Nanobody design against the LigA subunit domain of extradiol ring-cleavage dioxygenase LigAB

The target was a Burkholderiaceae protein containing the LigA subunit domain of the extradiol ring-cleavage dioxygenase LigAB.

Target sequence: MAASLDDMALSDEERGKLKALGVSTPFALLSMRRASTEAFDAHIGSARADTIAAQAETLLTDEERDRLSRPAPRLGSLGARLPRKPK

Starting nanobody, numbered sequentially along the chain: QVQLVESGGGLVQAGGSLRLSCAASGLTSSFNMQGWFRQAPGKEREFVAAIARDGSTIYADSVKGRFTISRDNSKNTQYLQMNSLKPEDTAVYYCAALADDELDPGEFILYWGQGTQVTVSS

Co-folded model of the target and the binder:
């Protein structure tokens, strides 16, 4: 059963920051951090980012964990949209 | 598909100002986050500034207080106002935008511009 952010120990400020990014689940949180680590960490708070990510990792389903173990969306040296399944 | 085009780079003396623009074209409902990265010769790309969907802003410590990111959604354009420029701000500046991957829920697509050169001389 997929978890929500309500299963995490987050401050009201942190919840608001995640809502602003469109992050509603532990999986989306980790997927977004993987996609743009520096921007995510700066947004949520560098001092808290690792702790929040570790918390989210403990809440993943086996399927979600498997999805995140695959290569992240391709960013290249200049960054680029990564193709997923055809269009 | 989304394309990002930067403009506004150039040569400026230390203490001066520049305003970068990043226009987005293509179909998207919105971006989760938009922002700027920069890469100086021989250095790794570094985060500069970002603006979230709700308008909240984020800055790297090295530019905080000097740079301001803003957005005009009616023009699909974000801006980076760079004041009090220093020689160490010299870099290629890339705009970026992060969107939901509608074909793969929970995943995201990061779009990049081609880059615009900013050179700050003493």
């Amino acid at each position: 059963m997929a978890a929500s952010l309500d299963d995490m120990a987050l401050s009201d400020e942190e919840r608001g920051k995640l809502k602003a990014l469109g992050v509603s689940t532990p999986f989306a949180l980790l997927s977004m951090r993987r996609a743009s680590t520096e921007a995510f960490d700066a947004h949520i708070g560098s001092a808290r980012a690792d702790t929040i990510a570790a918390q989210a990792e403990t809440l993943l389903t086996d399927e979600e964990r498997d999805r995140l173990s695959r290569p992240a969306p391709r960013l290249g040296s200049l960054g680029a949209r990564l193709p997923r399944k055809p269009k | 598909q989304v394309q990002l085009v930067e403009s506004g780079g150039g040569l400026v003396q230390a203490g001066g100002s520049l305003r970068l623009s990043c226009a987005a074209s293509g179909l998207t409902s919105s971006f989760n986050m938009q922002g700027w990265f920069r890469q100086a010769p021989g250095k790794e790309r570094e985060f500069v500034a970002a603006i979230a969907r709700d308008g909240s802003t984020i800055y790297a410590d090295s530019v905080k207080g000097r740079f301001t990111i803003s957005r005009d959604n009616s023009k699909n354009t974000q801006y980076l106002q760079m004041n009090s420029l220093k020689p160490e701000d010299t870099a290629v500046y890339y705009c970026a935008a992060l969107a939901d991957d509608e074909l793969d829920p929970g995943e995201f697509i990061l779009y990049w511009g081609q880059g615009t050169q900013v050179t700050v001389s003493s």

All structures and outcomes here are computed predictions, plausible but untested by experiment.

Round 1 combined Arg53Ser in CDR2 with Asp101Ser in CDR3, and the modelled interaction stayed about the same. Arg53 had only grazed the target's Ala20 and Gly22, whereas serine hydrogen-bonded to the Ala20 backbone. Position 101 remained peripheral. Elsewhere, new contacts with the target's Leu75 and Ser77 may have been offset by lost bonds to its Ser31 and Arg67. The starting design remained the running best.

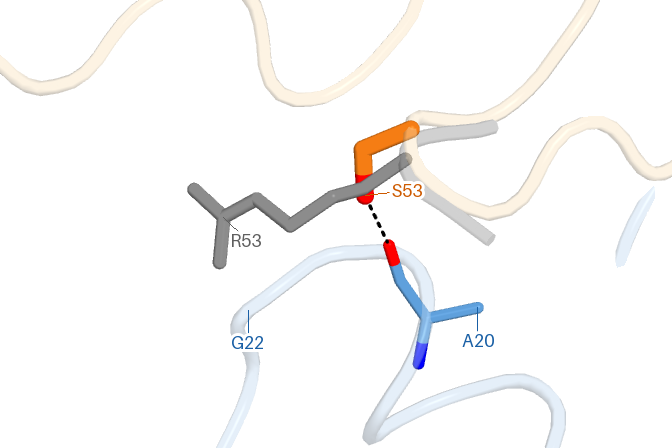
Arg53Ser beside the target's Ala20 and Gly22, with the old side chain in gray, the new one in orange and target residues in blue. In every panel, a dashed line is a polar contact in that particular model; the text follows the consensus of the predictions, so the two can differ.

In round 2, Ala52Leu in CDR2 and Glu107Tyr in CDR3 made the modelled interaction stronger. Leucine packed against the target's Ala20, Leu21 and His43, which alanine had hardly reached. Tyrosine gave up glutamate's hydrogen bond to the target's Ser31 and salt bridge with Arg34, but lay against Phe27, Arg67, Ala72 and Pro73 and hydrogen-bonded to the Arg67 backbone. Either larger side chain could have helped by burying more surface. Both entered the running best.

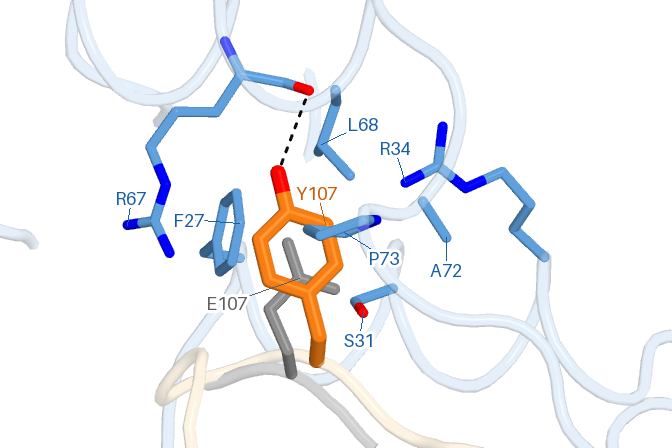
Glu107Tyr among the target's Phe27, Ser31, Arg34 and Arg67.

Round 3 tried Ile58Asn in CDR2 with Tyr111His in CDR3, and the modelled interaction became much weaker. Ile58 had packed against the target's Ala42 and His43, while asparagine offered only a hydrogen bond to His43. Histidine lost Tyr111's contact with the target's Gly76 and just brushed Ser77. Reduced packing at either site could account for the drop, and neither mutation was kept.

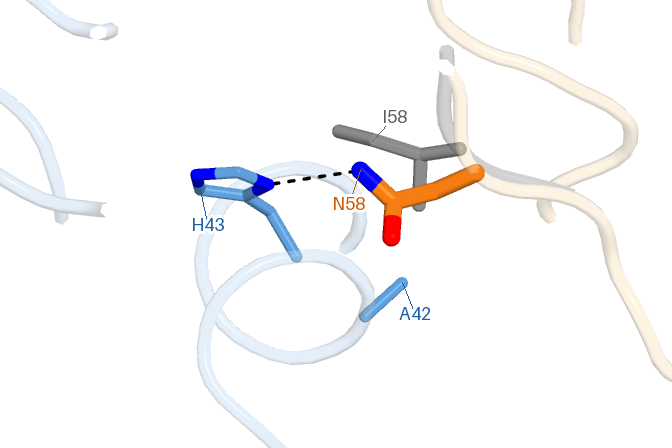
Ile58Asn next to the target's Ala42 and His43.

Leu52Asn and Tyr107Gly, in round 4, weakened the modelled interaction. Of leucine's three target partners, asparagine retained only Ala20. Glycine removed the ring that had covered the target's Phe27, Arg67, Ala72 and Pro73. This suggested that nonpolar bulk mattered at one or both positions, and the running best was unchanged.

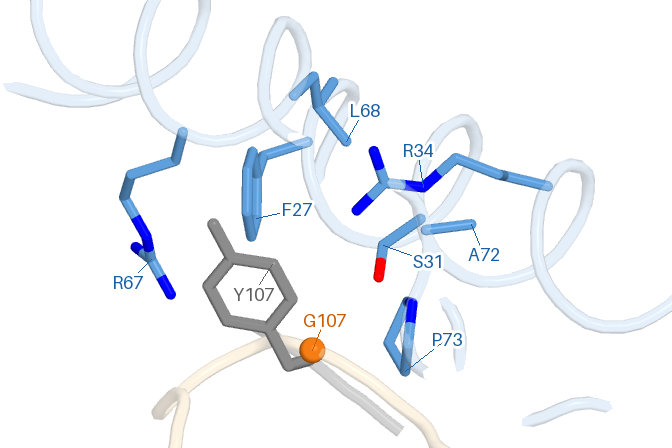
Tyr107Gly with the target's Phe27, Arg67, Ala72 and Pro73.

Round 5 paired Leu98Asn with Ile109Asp in CDR3, leaving the modelled interaction far weaker. Leu98 had rested on the target's Met32, and Ile109 on its Arg74. The variant could not be placed reliably, so its contacts were unknown. Putting polar groups at two packing positions was a plausible cause, and both mutations were dropped.

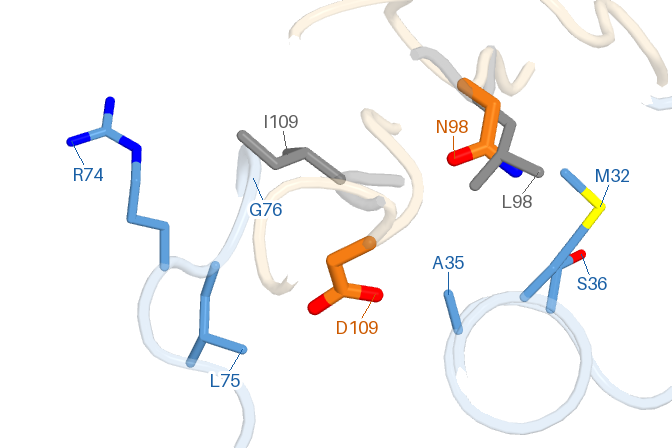
Leu98Asn and Ile109Asp laid onto the earlier design's pose, near the target's Met32 and Arg74.

With Leu103Gln and Phe108His in CDR3, round 6 produced a much weaker modelled interaction. Glutamine lost Leu103's contact with the target's Arg74. Histidine packed against the target's Ala28, Ser31 and Met32 as phenylalanine had, and added hydrogen bonds to Ser31 and the Met32 backbone. Those bonds may not have repaid the cost of burying a polar ring, although position 103 could also have been responsible. The pair was discarded.

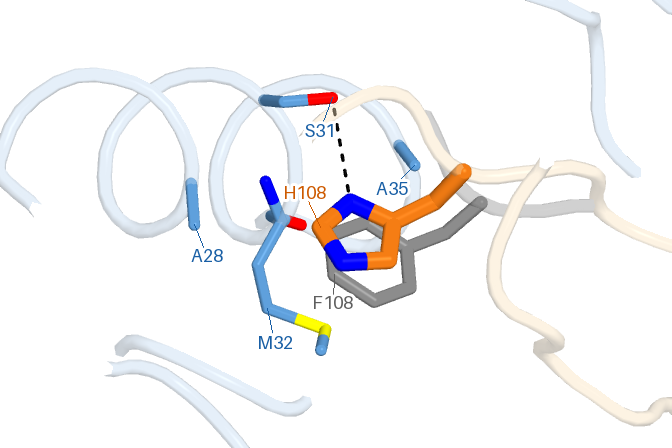
Phe108His against the target's Ala28, Ser31 and Met32.

Round 7 introduced Arg53Lys and Asp54Tyr in CDR2, and the modelled interaction weakened sharply. Arg53 had grazed the target's Ala20 and Asp54 had packed against it, but the variant had no dependable binding geometry. Tyrosine might have been too bulky here, though no contacts were available to confirm that. The running best stood.

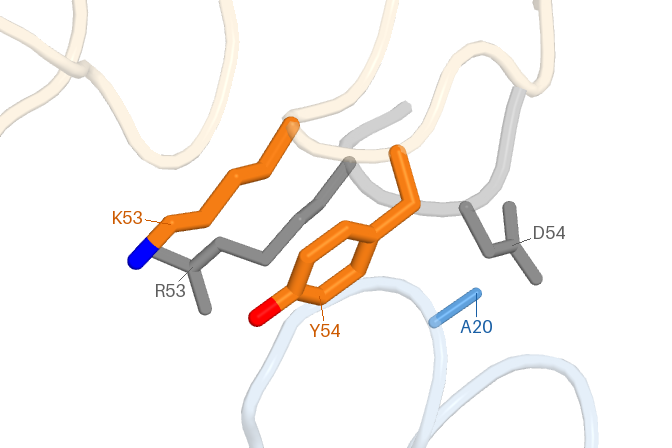
Arg53Lys and Asp54Tyr near the target's Ala20.

Leu98Val and Leu110Met in CDR3 strengthened the modelled interaction in round 8. Valine preserved the contact with the target's Met32 using a smaller hydrophobic side chain. Methionine, longer and more flexible than leucine, reached the target's Ala35 as well as Ser36. Nearby, the binder's Asp104 regained a salt bridge with the target's Arg67, and its Phe108 gained a backbone hydrogen bond to Ser31. The loop may have settled more snugly, and both mutations were carried forward.

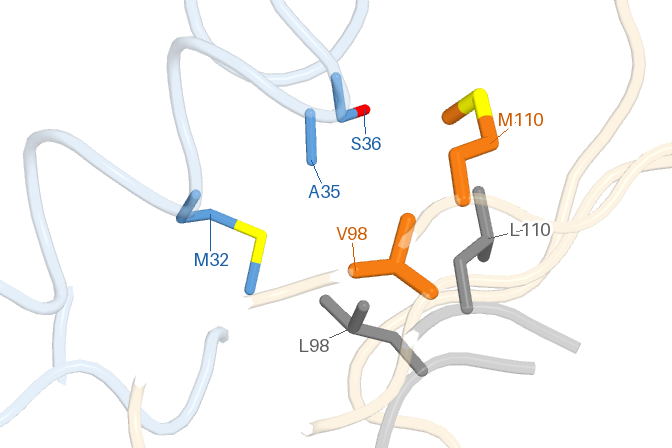
Leu98Val and Leu110Met with the target's Met32, Ala35 and Ser36.

Round 9 tested Phe108Val alone, which made the modelled interaction much weaker. Valine kept the backbone hydrogen bond and the packing against the target's Ser31 and Met32, but no longer reached Ala28. Hydrophobic character alone was apparently insufficient, and this helical surface seemed to need the breadth of the phenyl ring. Phe108 was retained.

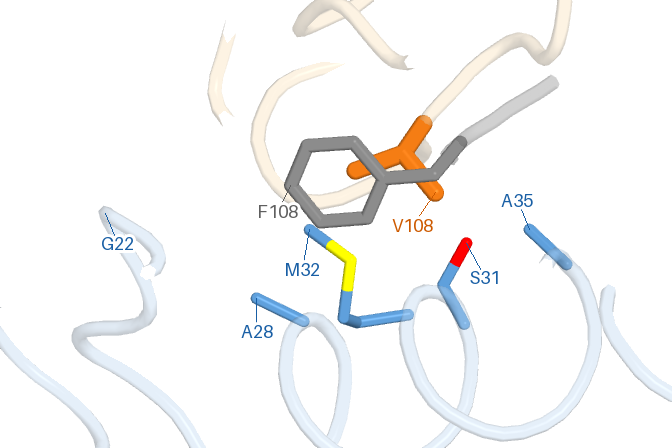
Phe108Val facing the target's Ala28, Ser31 and Met32.

In round 10, Gly106Lys and Ile109Val in CDR3 gave a weaker modelled interaction. Gly106 had made a backbone hydrogen bond to the target's Ser31, while lysine merely skimmed Phe27. Shortening Ile109 lost its packing against the target's Pro73 and Leu75, leaving faint contacts with Ala35 and Pro73. Either loss could explain the result, and neither mutation was adopted.

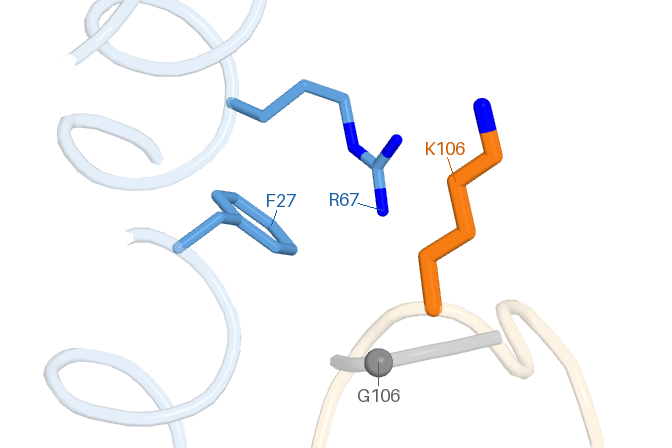
Gly106Lys near the target's Phe27 and Arg67.

Ile58Leu, the only mutation in round 11, weakened the modelled interaction. Leucine still packed against the target's His43 but lost Ala42, and the binder's Leu52 came away from the target's Ala20. Since the two side chains are isomers, the position of the branch probably mattered. Ile58 stayed.

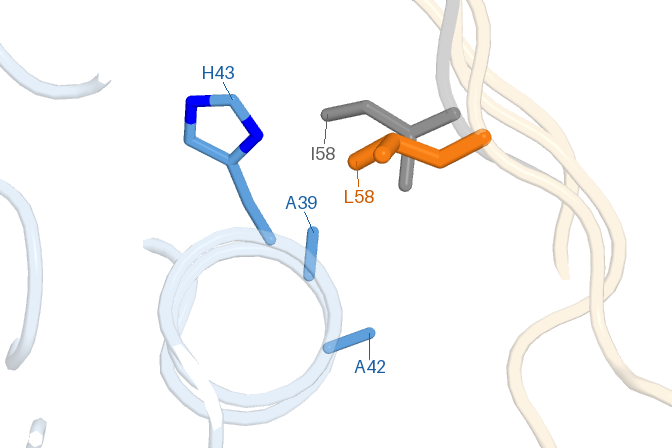
Ile58Leu beside the target's Ala42 and His43.

Round 12 made the CDR3 mutation Asp104Glu, and the modelled interaction grew stronger. Aspartate had formed salt bridges with the target's Arg67 and Arg70, whereas glutamate paired with Arg67 alone. The binder's Tyr107 also gained packing against Arg67. The extra methylene may have allowed a better arrangement around that arginine, though the contacts explained the gain only partly. This became the running best.

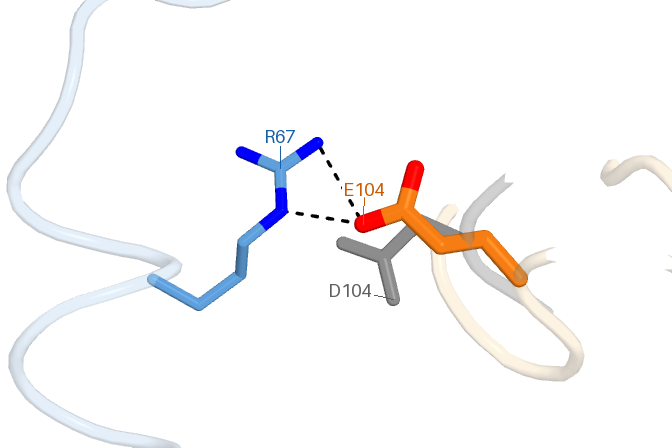
Asp104Glu at the target's Arg67, with the old binder laid onto the new pose.

Ser30Arg and Asn32Tyr in CDR1 left the modelled interaction essentially unchanged in round 13. Position 30 had no lasting target contact with either side chain. Asn32 had hydrogen-bonded to the backbone of the target's Leu21 and packed against its Met32, while tyrosine lay on Leu21 and Gly22. The exchange appeared roughly even and was not kept.

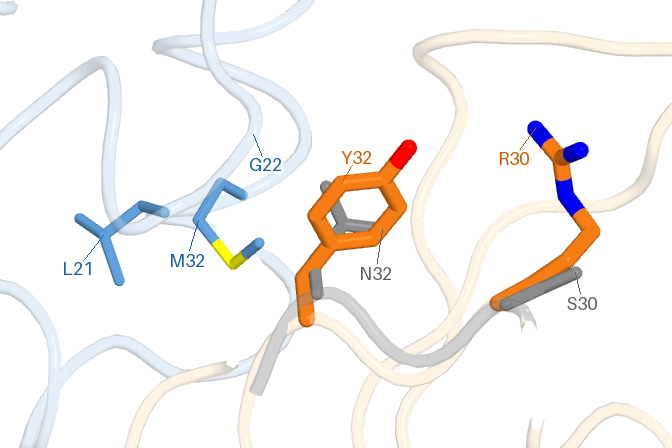
Ser30Arg and Asn32Tyr with the target's Leu21, Gly22 and Met32.

Round 14 combined Asn32Tyr with Ile58Leu, and the modelled interaction was far weaker. Tyrosine packed against the target's Leu21, Gly22 and Met32 without asparagine's hydrogen bond, and leucine again lost the target's Ala42. Round 11 pointed to Ile58Leu as a contributor, but the contacts did not explain why this drop was larger. The running best was left as it was.

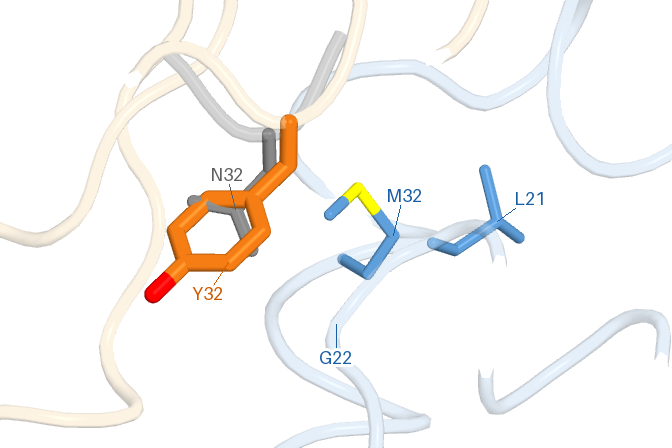
Asn32Tyr against the target's Leu21, Gly22 and Met32.

In round 15, Met33Ile in CDR1 had no appreciable effect on the modelled interaction. Methionine had packed against the target's Ser36 and Ala39. Isoleucine kept Ala39 and exchanged Ser36 for Leu21 and Met32, suggesting room for different hydrophobic shapes. Met33 remained in the running best.

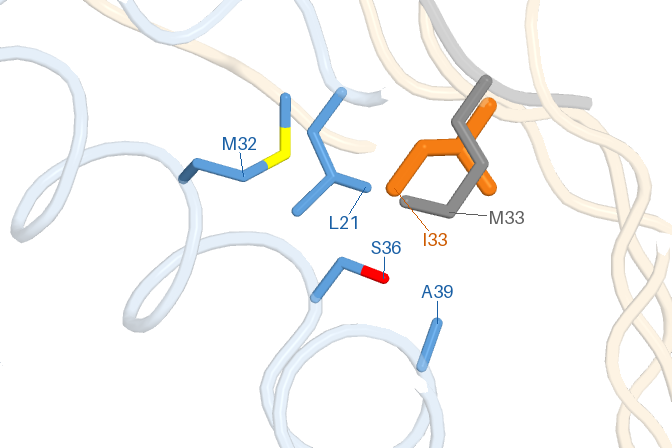
Met33Ile among the target's Leu21, Met32, Ser36 and Ala39.

Round 16 tried Tyr107Gln, and the modelled interaction got weaker. Glutamine preserved tyrosine's hydrogen bond to the target's Arg34 and its contact with Phe27, but lost the packing against Arg34, Arg67 and Leu68. The binder's Glu104 also lost its salt bridge, despite new CDR3 contacts with the target's Arg81. As with glycine earlier, the missing ring was the likely cause, and Tyr107 was kept.

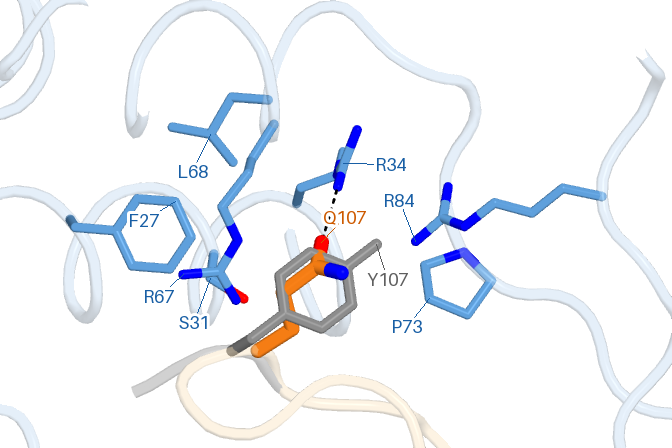
Tyr107Gln with the target's Phe27, Arg34, Arg67 and Leu68.

The best design overall came from round 12 and carried Ala52Leu, Leu98Val, Asp104Glu, Glu107Tyr and Leu110Met. Its modelled interaction was much stronger than that of the starting nanobody, with moderate confidence in the predicted interface.

Final sequence: QVQLVESGGGLVQAGGSLRLSCAASGLTSSFNMQGWFRQAPGKEREFVAAILRDGSTIYADSVKGRFTISRDNSKNTQYLQMNSLKPEDTAVYYCAAVADDELEPGYFIMYWGQGTQVTVSS

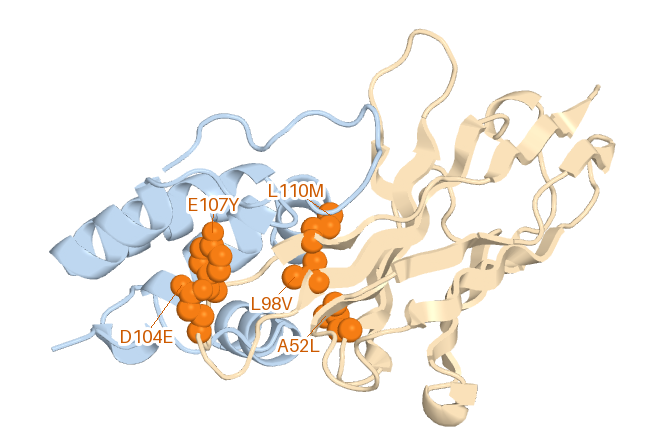
The final complex, with the target in pale blue, the binder in pale orange and side chains that differ from the start as orange spheres.

For this target, the predictions favored well-fitted nonpolar packing, especially from CDR3. The clearest preferences were phenylalanine at binder position 108 over the target's Ala28, Ser31 and Met32, tyrosine at 107 against Phe27, Arg34, Arg67 and Leu68, glutamate at 104 paired with Arg67, and isoleucine at 58 on Ala42 and His43. Paired mutations gave less direct support for leucine at 52, valine at 98, methionine at 110, isoleucine at 109 and glycine at 106. The nanobody's framework added Phe37 and Phe47 against the target's helix around Glu38, while positions 30 and 33 appeared tolerant. The predictions argued against shrinking the rings at 107 and 108, changing the branching at 58, or trading hydrophobic side chains for polar ones, even when that added hydrogen bonds.